The starting design was a 64-residue helical minibinder, modelled with its first helix lying across loops and helices of the target, an antitoxin SocA-like Panacea domain-containing protein.

Target sequence: MARIFEVAKYITERTGEVSAMKLQKLMYYAQAWSLVWEEEPLFPEDFQAWANGPVIPTLYARHRGMFKVSSSLFDDADSESLTQAERGNVDKVLAFYGDKTAQWLSNLTHQENPWLEARQGLPVGASSEAIIPQAALHEYYSSL

Starting design: QRLDYENLTQDEKNDLILQFANERGIGDVESLSPERREEILENAIEAANKGMTADEYLKEKESR

A model of the two together, with the target as the first chain:
Amino acid sequence: MARIFEVAKYITERTGEVSAMKLQKLMYYAQAWSLVWEEEPLFPEDFQAWANGPVIPTLYARHRGMFKVSSSLFDDADSESLTQAERGNVDKVLAFYGDKTAQWLSNLTHQENPWLEARQGLPVGASSEAIIPQAALHEYYSSL
Amino acid sequence: QRLDYENLTQDEKNDLILQFANERGIGDVESLSPERREEILENAIEAANKGMTADEYLKEKESR
Repeated sequence: MARIFEVAKYITERTGEVSAMKLQKLMYYAQAWSLVWEEEPLFPEDFQAWANGPVIPTLYARHRGMFKVSSSLFDDADSESLTQAERGNVDKVLAFYGDKTAQWLSNLTHQENPWLEARQGLPVGASSEAIIPQAALHEYYSSL
Repeated sequence: QRLDYENLTQDEKNDLILQFANERGIGDVESLSPERREEILENAIEAANKGMTADEYLKEKESR
């Protein structure tokens, strides 16, 4: 089972039903802060710098056509595979970002270097599948 | 289960617009006119109720 679905299962167990776009942003910040706090990615899958914020394409494929998702979308995944440290870090991310809207989080990513640098040279709103490098996440979020 | 304009919160409306626009490659959704945002919202509600992505929905709609 892909690591992103174990993390998504954990997050949705905590949030309850959530919009798919908000889940994508919560996954983004969970990854970013894991790189800062643990010097390790929470999952190996990459974000792409889509026009309205970072998206994991394989997670998107799971929720295609759905507006809201719940932990039942990830019933094939085991959230207990996360270590105690990983769960604690995700809980901190949820405490800080979890009450924000998907639009608020999308706007925040548009002001931050990892998304901006991955989109460098593109017109505003242009389609892109450019990868947001883990190194860019580590560099930027360590500086905060 | 079934999305209805009158029962959606403003946050849910904004999230629907964001998802539809993201799937269509329409950036900078907050700069769109109110009329364009309402058009996107109407399509997003219909697409979600049909279980379709934005591209799937618009292709079906345009095939009429």

The binder's Leu3, Glu12, Asp15 and Leu16 gathered around target Phe67, while its Leu18 and Asn22 met the target loop containing Asn52. Salt bridges joined binder Glu12 and Glu56 to target Lys68 and Arg64, respectively. All structures and binding effects were predicted by computation, and none was measured.

Swapping in tryptophan in place of binder Glu56 was predicted to leave a weaker binder than the parent, the best design so far. The glutamate's salt bridge from the third helix to target Arg64 disappeared, and the uncharged indole found no stable partner.

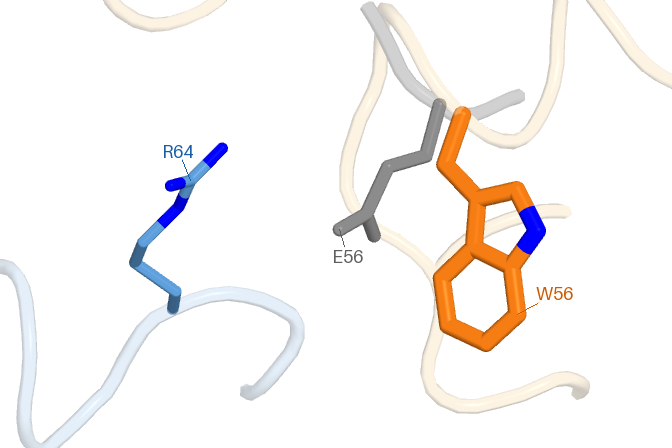
Tryptophan (orange) in place of binder Glu56 (gray), with target Arg64 (blue). In every panel, a dashed line is a polar contact in that particular model; the text follows the consensus of the predictions, so the two can differ.

Phenylalanine in place of Asp11, in the first helix, was modelled as a strongly affinity-reducing substitution. Aspartate had rested against target Thr101, whereas this candidate could not be placed reliably. A large hydrophobic ring may suit that polar site poorly.

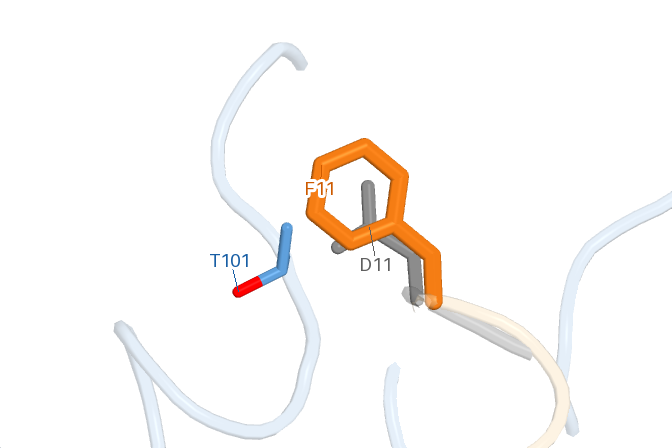
Phenylalanine in place of Asp11, with target Thr101.

With leucine in place of Gly51, computed affinity stood far below the parent's. This binder loop glycine had only grazed target Gly65. The candidate's binding position was uncertain, but the loop may need glycine's small size or backbone freedom.

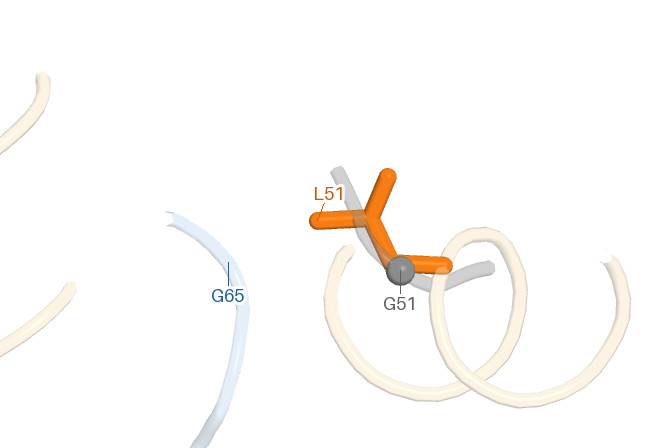
Leucine in place of Gly51, with target Gly65.

Introducing tyrosine in place of Glu12 gave a much weaker predicted binder. The first-helix glutamate had touched target Phe67 and paired with Lys68. No dependable arrangement emerged with tyrosine, possibly because it cannot supply that charge pairing.

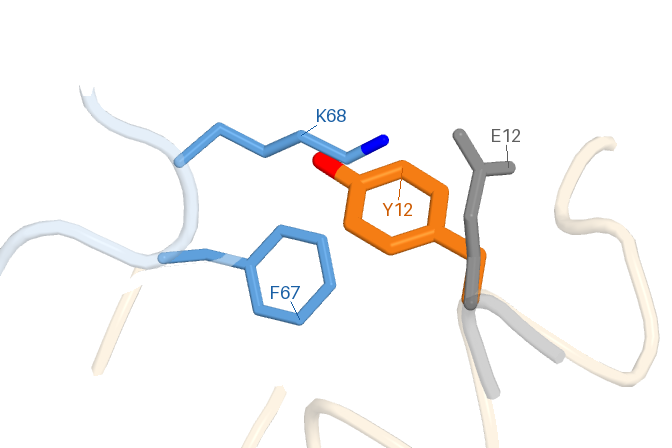
Tyrosine in place of Glu12, with target Phe67 and Lys68.

Arginine in place of Leu16 reduced the modelled affinity. Like leucine, it lay against target Phe67, but binder Leu3 lost its packing on that ring, as did Glu12 on target Phe67 and Lys68. Despite new contacts elsewhere, the charged side chain appeared to unsettle this cluster.

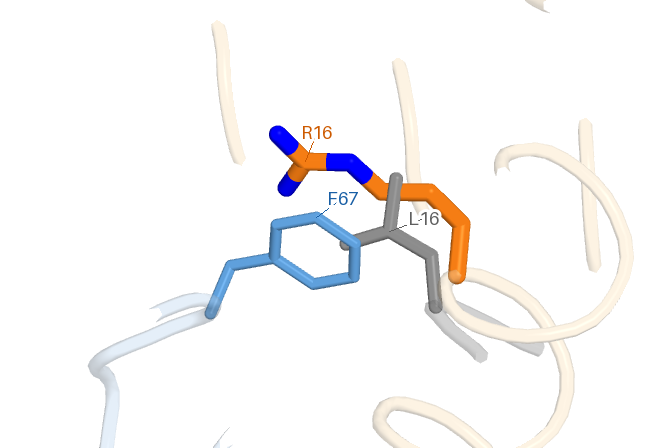
Arginine in place of Leu16, with target Phe67.

With aspartate in place of Leu16, expected affinity fell far below that of the parent. The candidate had no trustworthy binding position. A short, charged side chain was probably a poor replacement for leucine's hydrophobic cover of target Phe67.

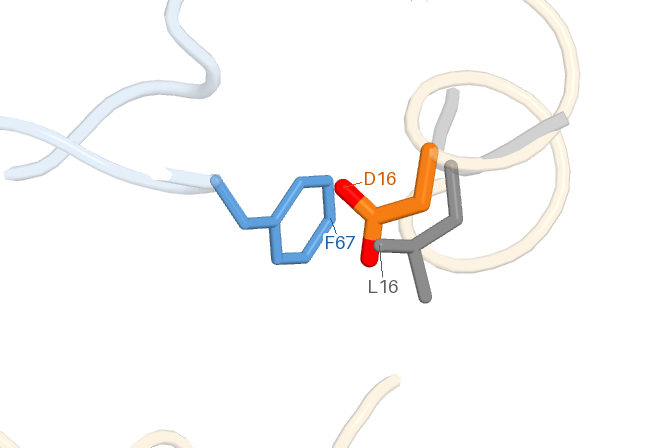
Aspartate in place of Leu16, overlaid on the parent's pose, with target Phe67.

Putting methionine in place of Ala48, in the second helix, was predicted to weaken the binder. Alanine had scarcely reached target Gly65 and Phe67, while methionine settled against both and against Met66. These added contacts did not explain the decline.

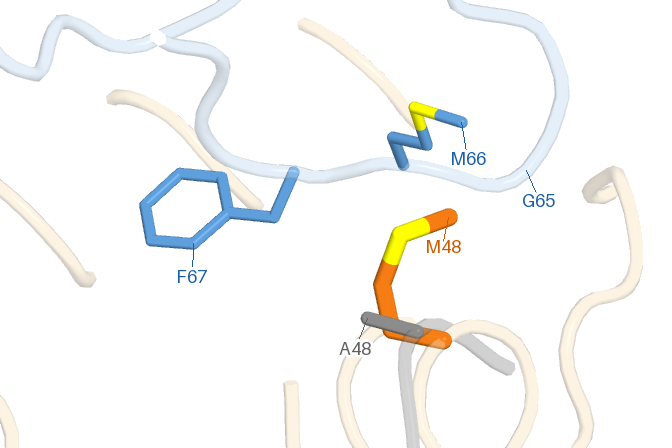
Methionine in place of Ala48, with target Gly65, Met66 and Phe67.

Glutamate in place of Asp11 was computed to be affinity-enhancing, and this candidate became the parent. Both residues rested on target Thr101, so the contacts offered no clear cause. The extra methylene may have positioned the negative charge more favorably near target Lys22.

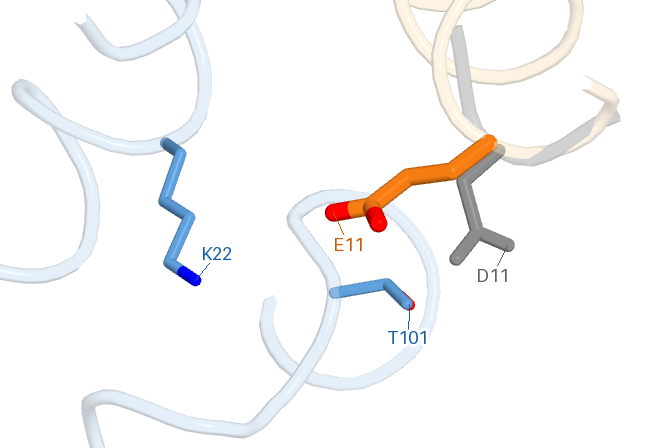
Glutamate in place of Asp11, with target Lys22 and Thr101.

With methionine in place of Asp28, in a binder loop, predicted affinity stood about level with the new parent's. Methionine lay against target His110, and the backbone hydrogen bond to target Asn52 passed from binder position 28 to Val29. Binder Glu30 also bonded to His110, leaving target Gln103 and Asn107. Gains and losses apparently balanced, and aspartate was retained.

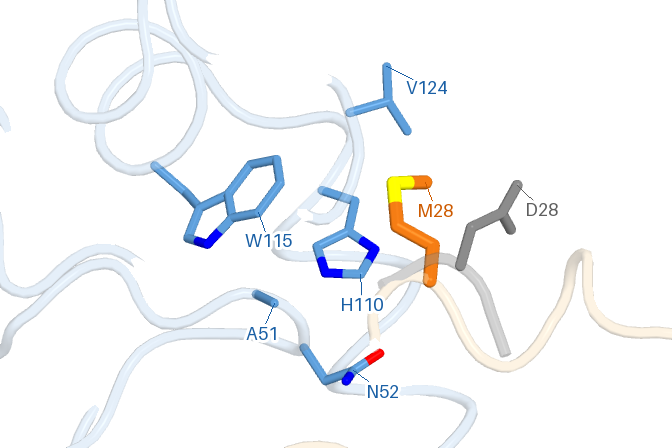
Methionine in place of Asp28, with target Asn52, His110 and Val124.

Swapping in glutamate in place of Asp15 left a roughly equal binder in the predictions and was not carried forward. This first-helix position kept its hydrogen bond to target Ser19 and its contact with Phe67, while other packing shifted from Ser19 to Ala102. Either acid seemed able to serve here.

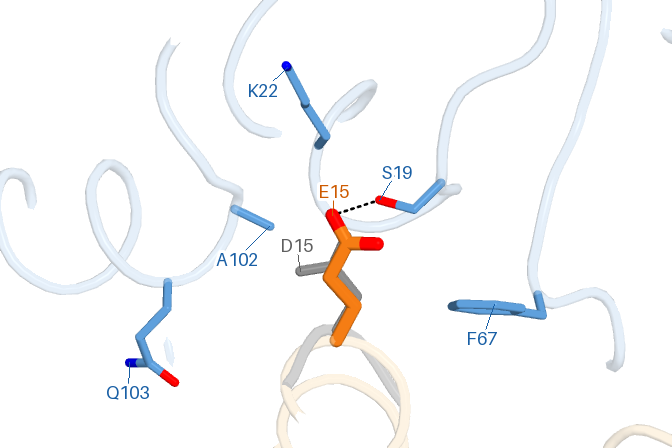
Glutamate in place of Asp15, with target Ser19, Phe67 and Ala102.

Tyrosine in place of Asn22, late in the first helix, was an affinity-reducing substitution in the model. The ring kept contact with target Trp50 and Asn52, reached Met21, Gly53 and Val55, and hydrogen-bonded to Lys25. However, asparagine's hydrogen bond to the target Asn52 backbone was lost, which may have outweighed the broader packing.

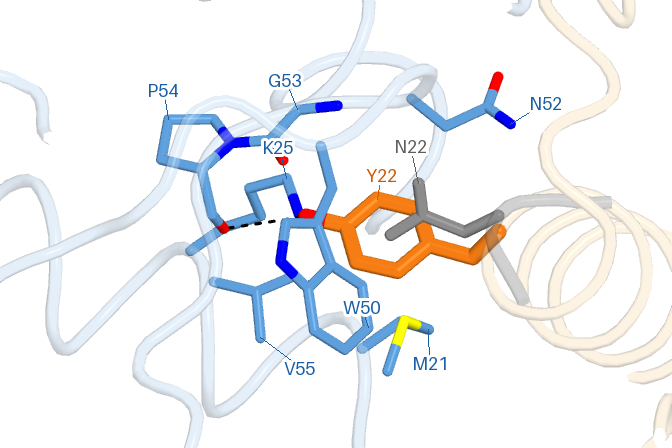
Tyrosine in place of Asn22, with target Met21, Lys25, Trp50 and Asn52.

With valine in place of Leu16, computed affinity lay far below the parent's. Valine still touched target Phe67, but binder Leu18 left target Gln103, and binder Asn22 exchanged its packing and backbone bond with target Asn52 for a different hydrogen bond to that residue. The shorter, beta-branched side chain may have altered how the helix sat.

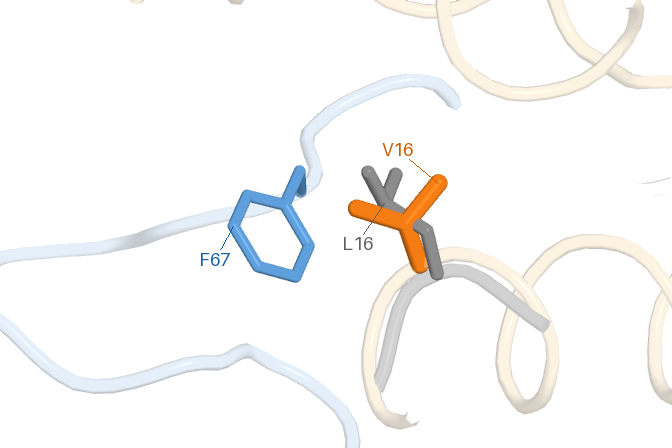
Valine in place of Leu16, with target Phe67.

Introducing glutamate in place of Asn22 yielded a stronger predicted binder, which became the parent. Glutamate preserved the packing against target Trp50 and Asn52 and the bond to the Asn52 backbone, while adding contact with Met21 and a hydrogen bond to the Ala51 backbone. A carboxylate plausibly suited this loop because both oxygens can accept bonds from backbone amides.

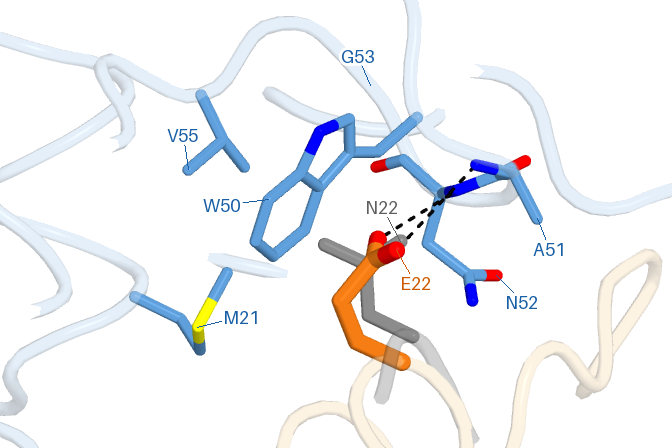
Glutamate in place of Asn22, with target Met21, Trp50, Ala51 and Asn52.

Tyrosine in place of Ala48 enhanced the modelled affinity and was carried forward alongside Glu11 and Glu22. It turned alanine's marginal approach to target Gly65 and Phe67 into direct packing. Because methionine had also reached these residues without benefit, albeit in an earlier parent, the flat aromatic shape may have mattered more than bulk.

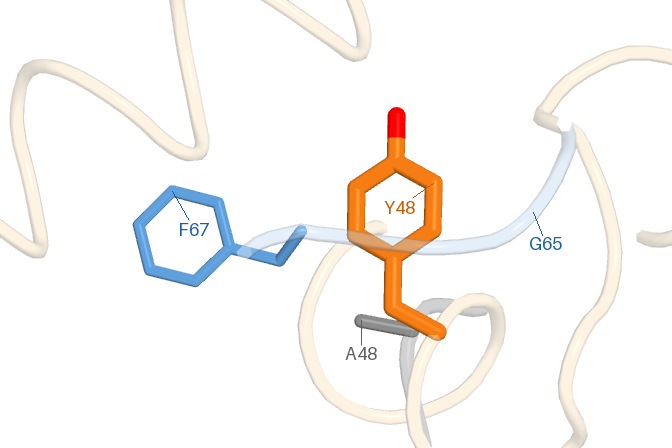
Tyrosine in place of Ala48, with target Gly65 and Phe67.

With histidine in place of Leu18, expected affinity stood below that of the updated parent. This first-helix position kept target Asn52 and Gln103 but lost Ala102. Binder Asp15 also parted from target Ser19, and binder Glu12 lost its packing against target Lys68, suggesting that the rigid, polar ring fitted less well than leucine.

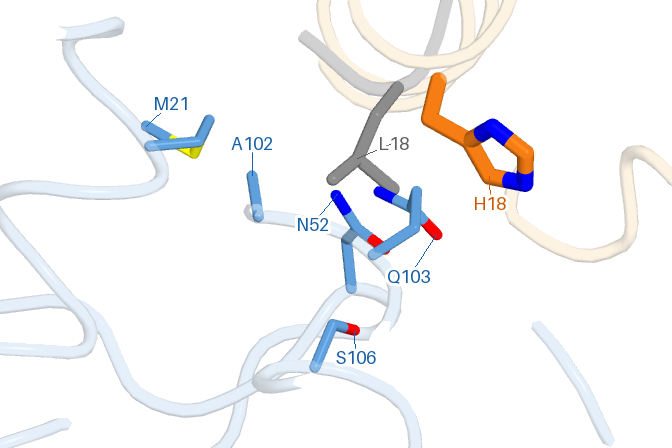
Histidine in place of Leu18, with target Asn52, Ala102 and Gln103.

Putting arginine in place of Leu3, in the N-terminal loop, was predicted to leave a much weaker binder. Both side chains touched target Phe67, so the contacts did not account for the drop. As at position 16, charge may have been costly beside this hydrophobic ring.

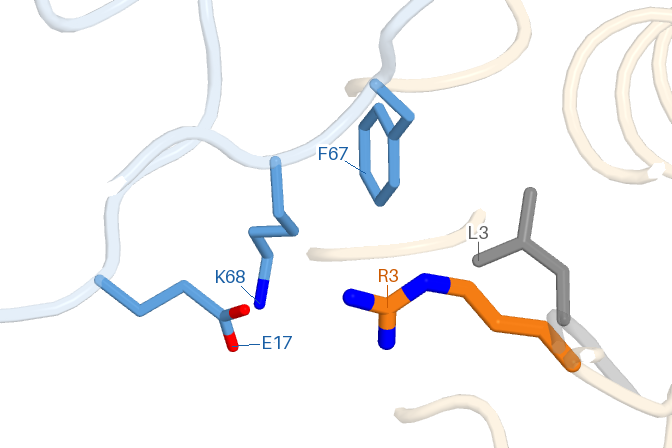
Arginine in place of Leu3, with target Glu17, Phe67 and Lys68.

Aspartate in place of Glu30, in the loop after the first helix, was computed to be affinity-reducing. The hydrogen bond to target Asn107 survived, but packing against Gln103 did not. The shorter side chain probably could not span both residues.

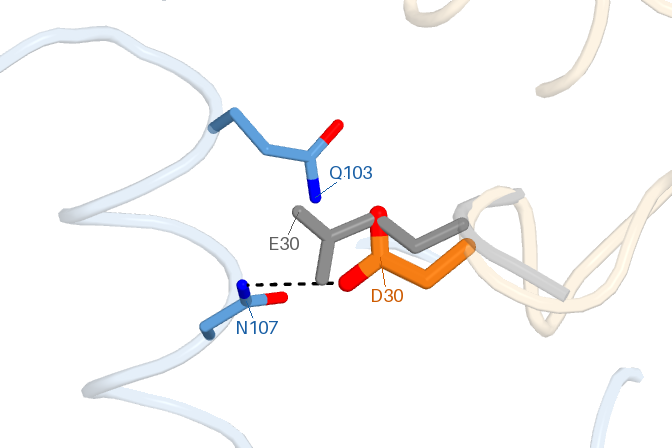
Aspartate in place of Glu30, with target Gln103 and Asn107.

With lysine in place of Glu11, predicted affinity stood far below the parent's. Contact with target Thr101 persisted, leaving the decline unexplained by packing. Together with the aspartate and phenylalanine results, this suggested a preference for negative charge, perhaps owing to nearby target Lys22.

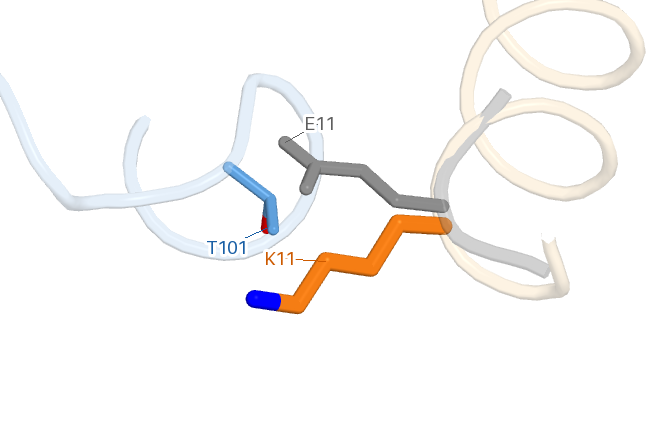
Lysine in place of Glu11, with target Thr101.

The best design overall carried glutamate in place of both Asp11 and Asn22, and tyrosine in place of Ala48. Its interface was modelled with confidence, and its predicted binding was far better than that of the starting design.

Final design: QRLDYENLTQEEKNDLILQFAEERGIGDVESLSPERREEILENAIEAYNKGMTADEYLKEKESR

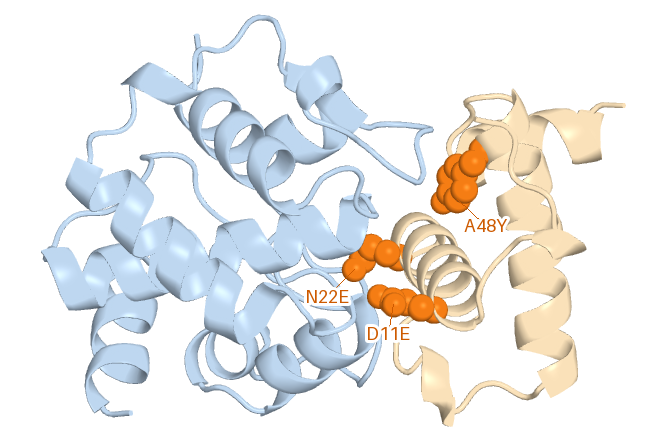
The final complex, with the target in pale blue, the binder in pale orange and the substituted side chains as orange spheres.

Overall, the predictions favored a binder that surrounded target Phe67 with leucines at positions 3 and 16 and tyrosine at 48, and that engaged the target Ala51 and Asn52 backbone through glutamate at 22. They also favored binder Glu11 beside target Thr101, Glu12 and Glu56 opposite target Lys68 and Arg64, either acid at 15 for target Ser19, and Leu18 and Glu30 against the target helix bearing Gln103. They argued against charge at binder positions 3 and 16, shorter side chains at 16 and 30, lysine at 11, methionine at 48, leucine in place of Gly51, and the aromatic replacements tried at 11, 12, 18, 22 and 56.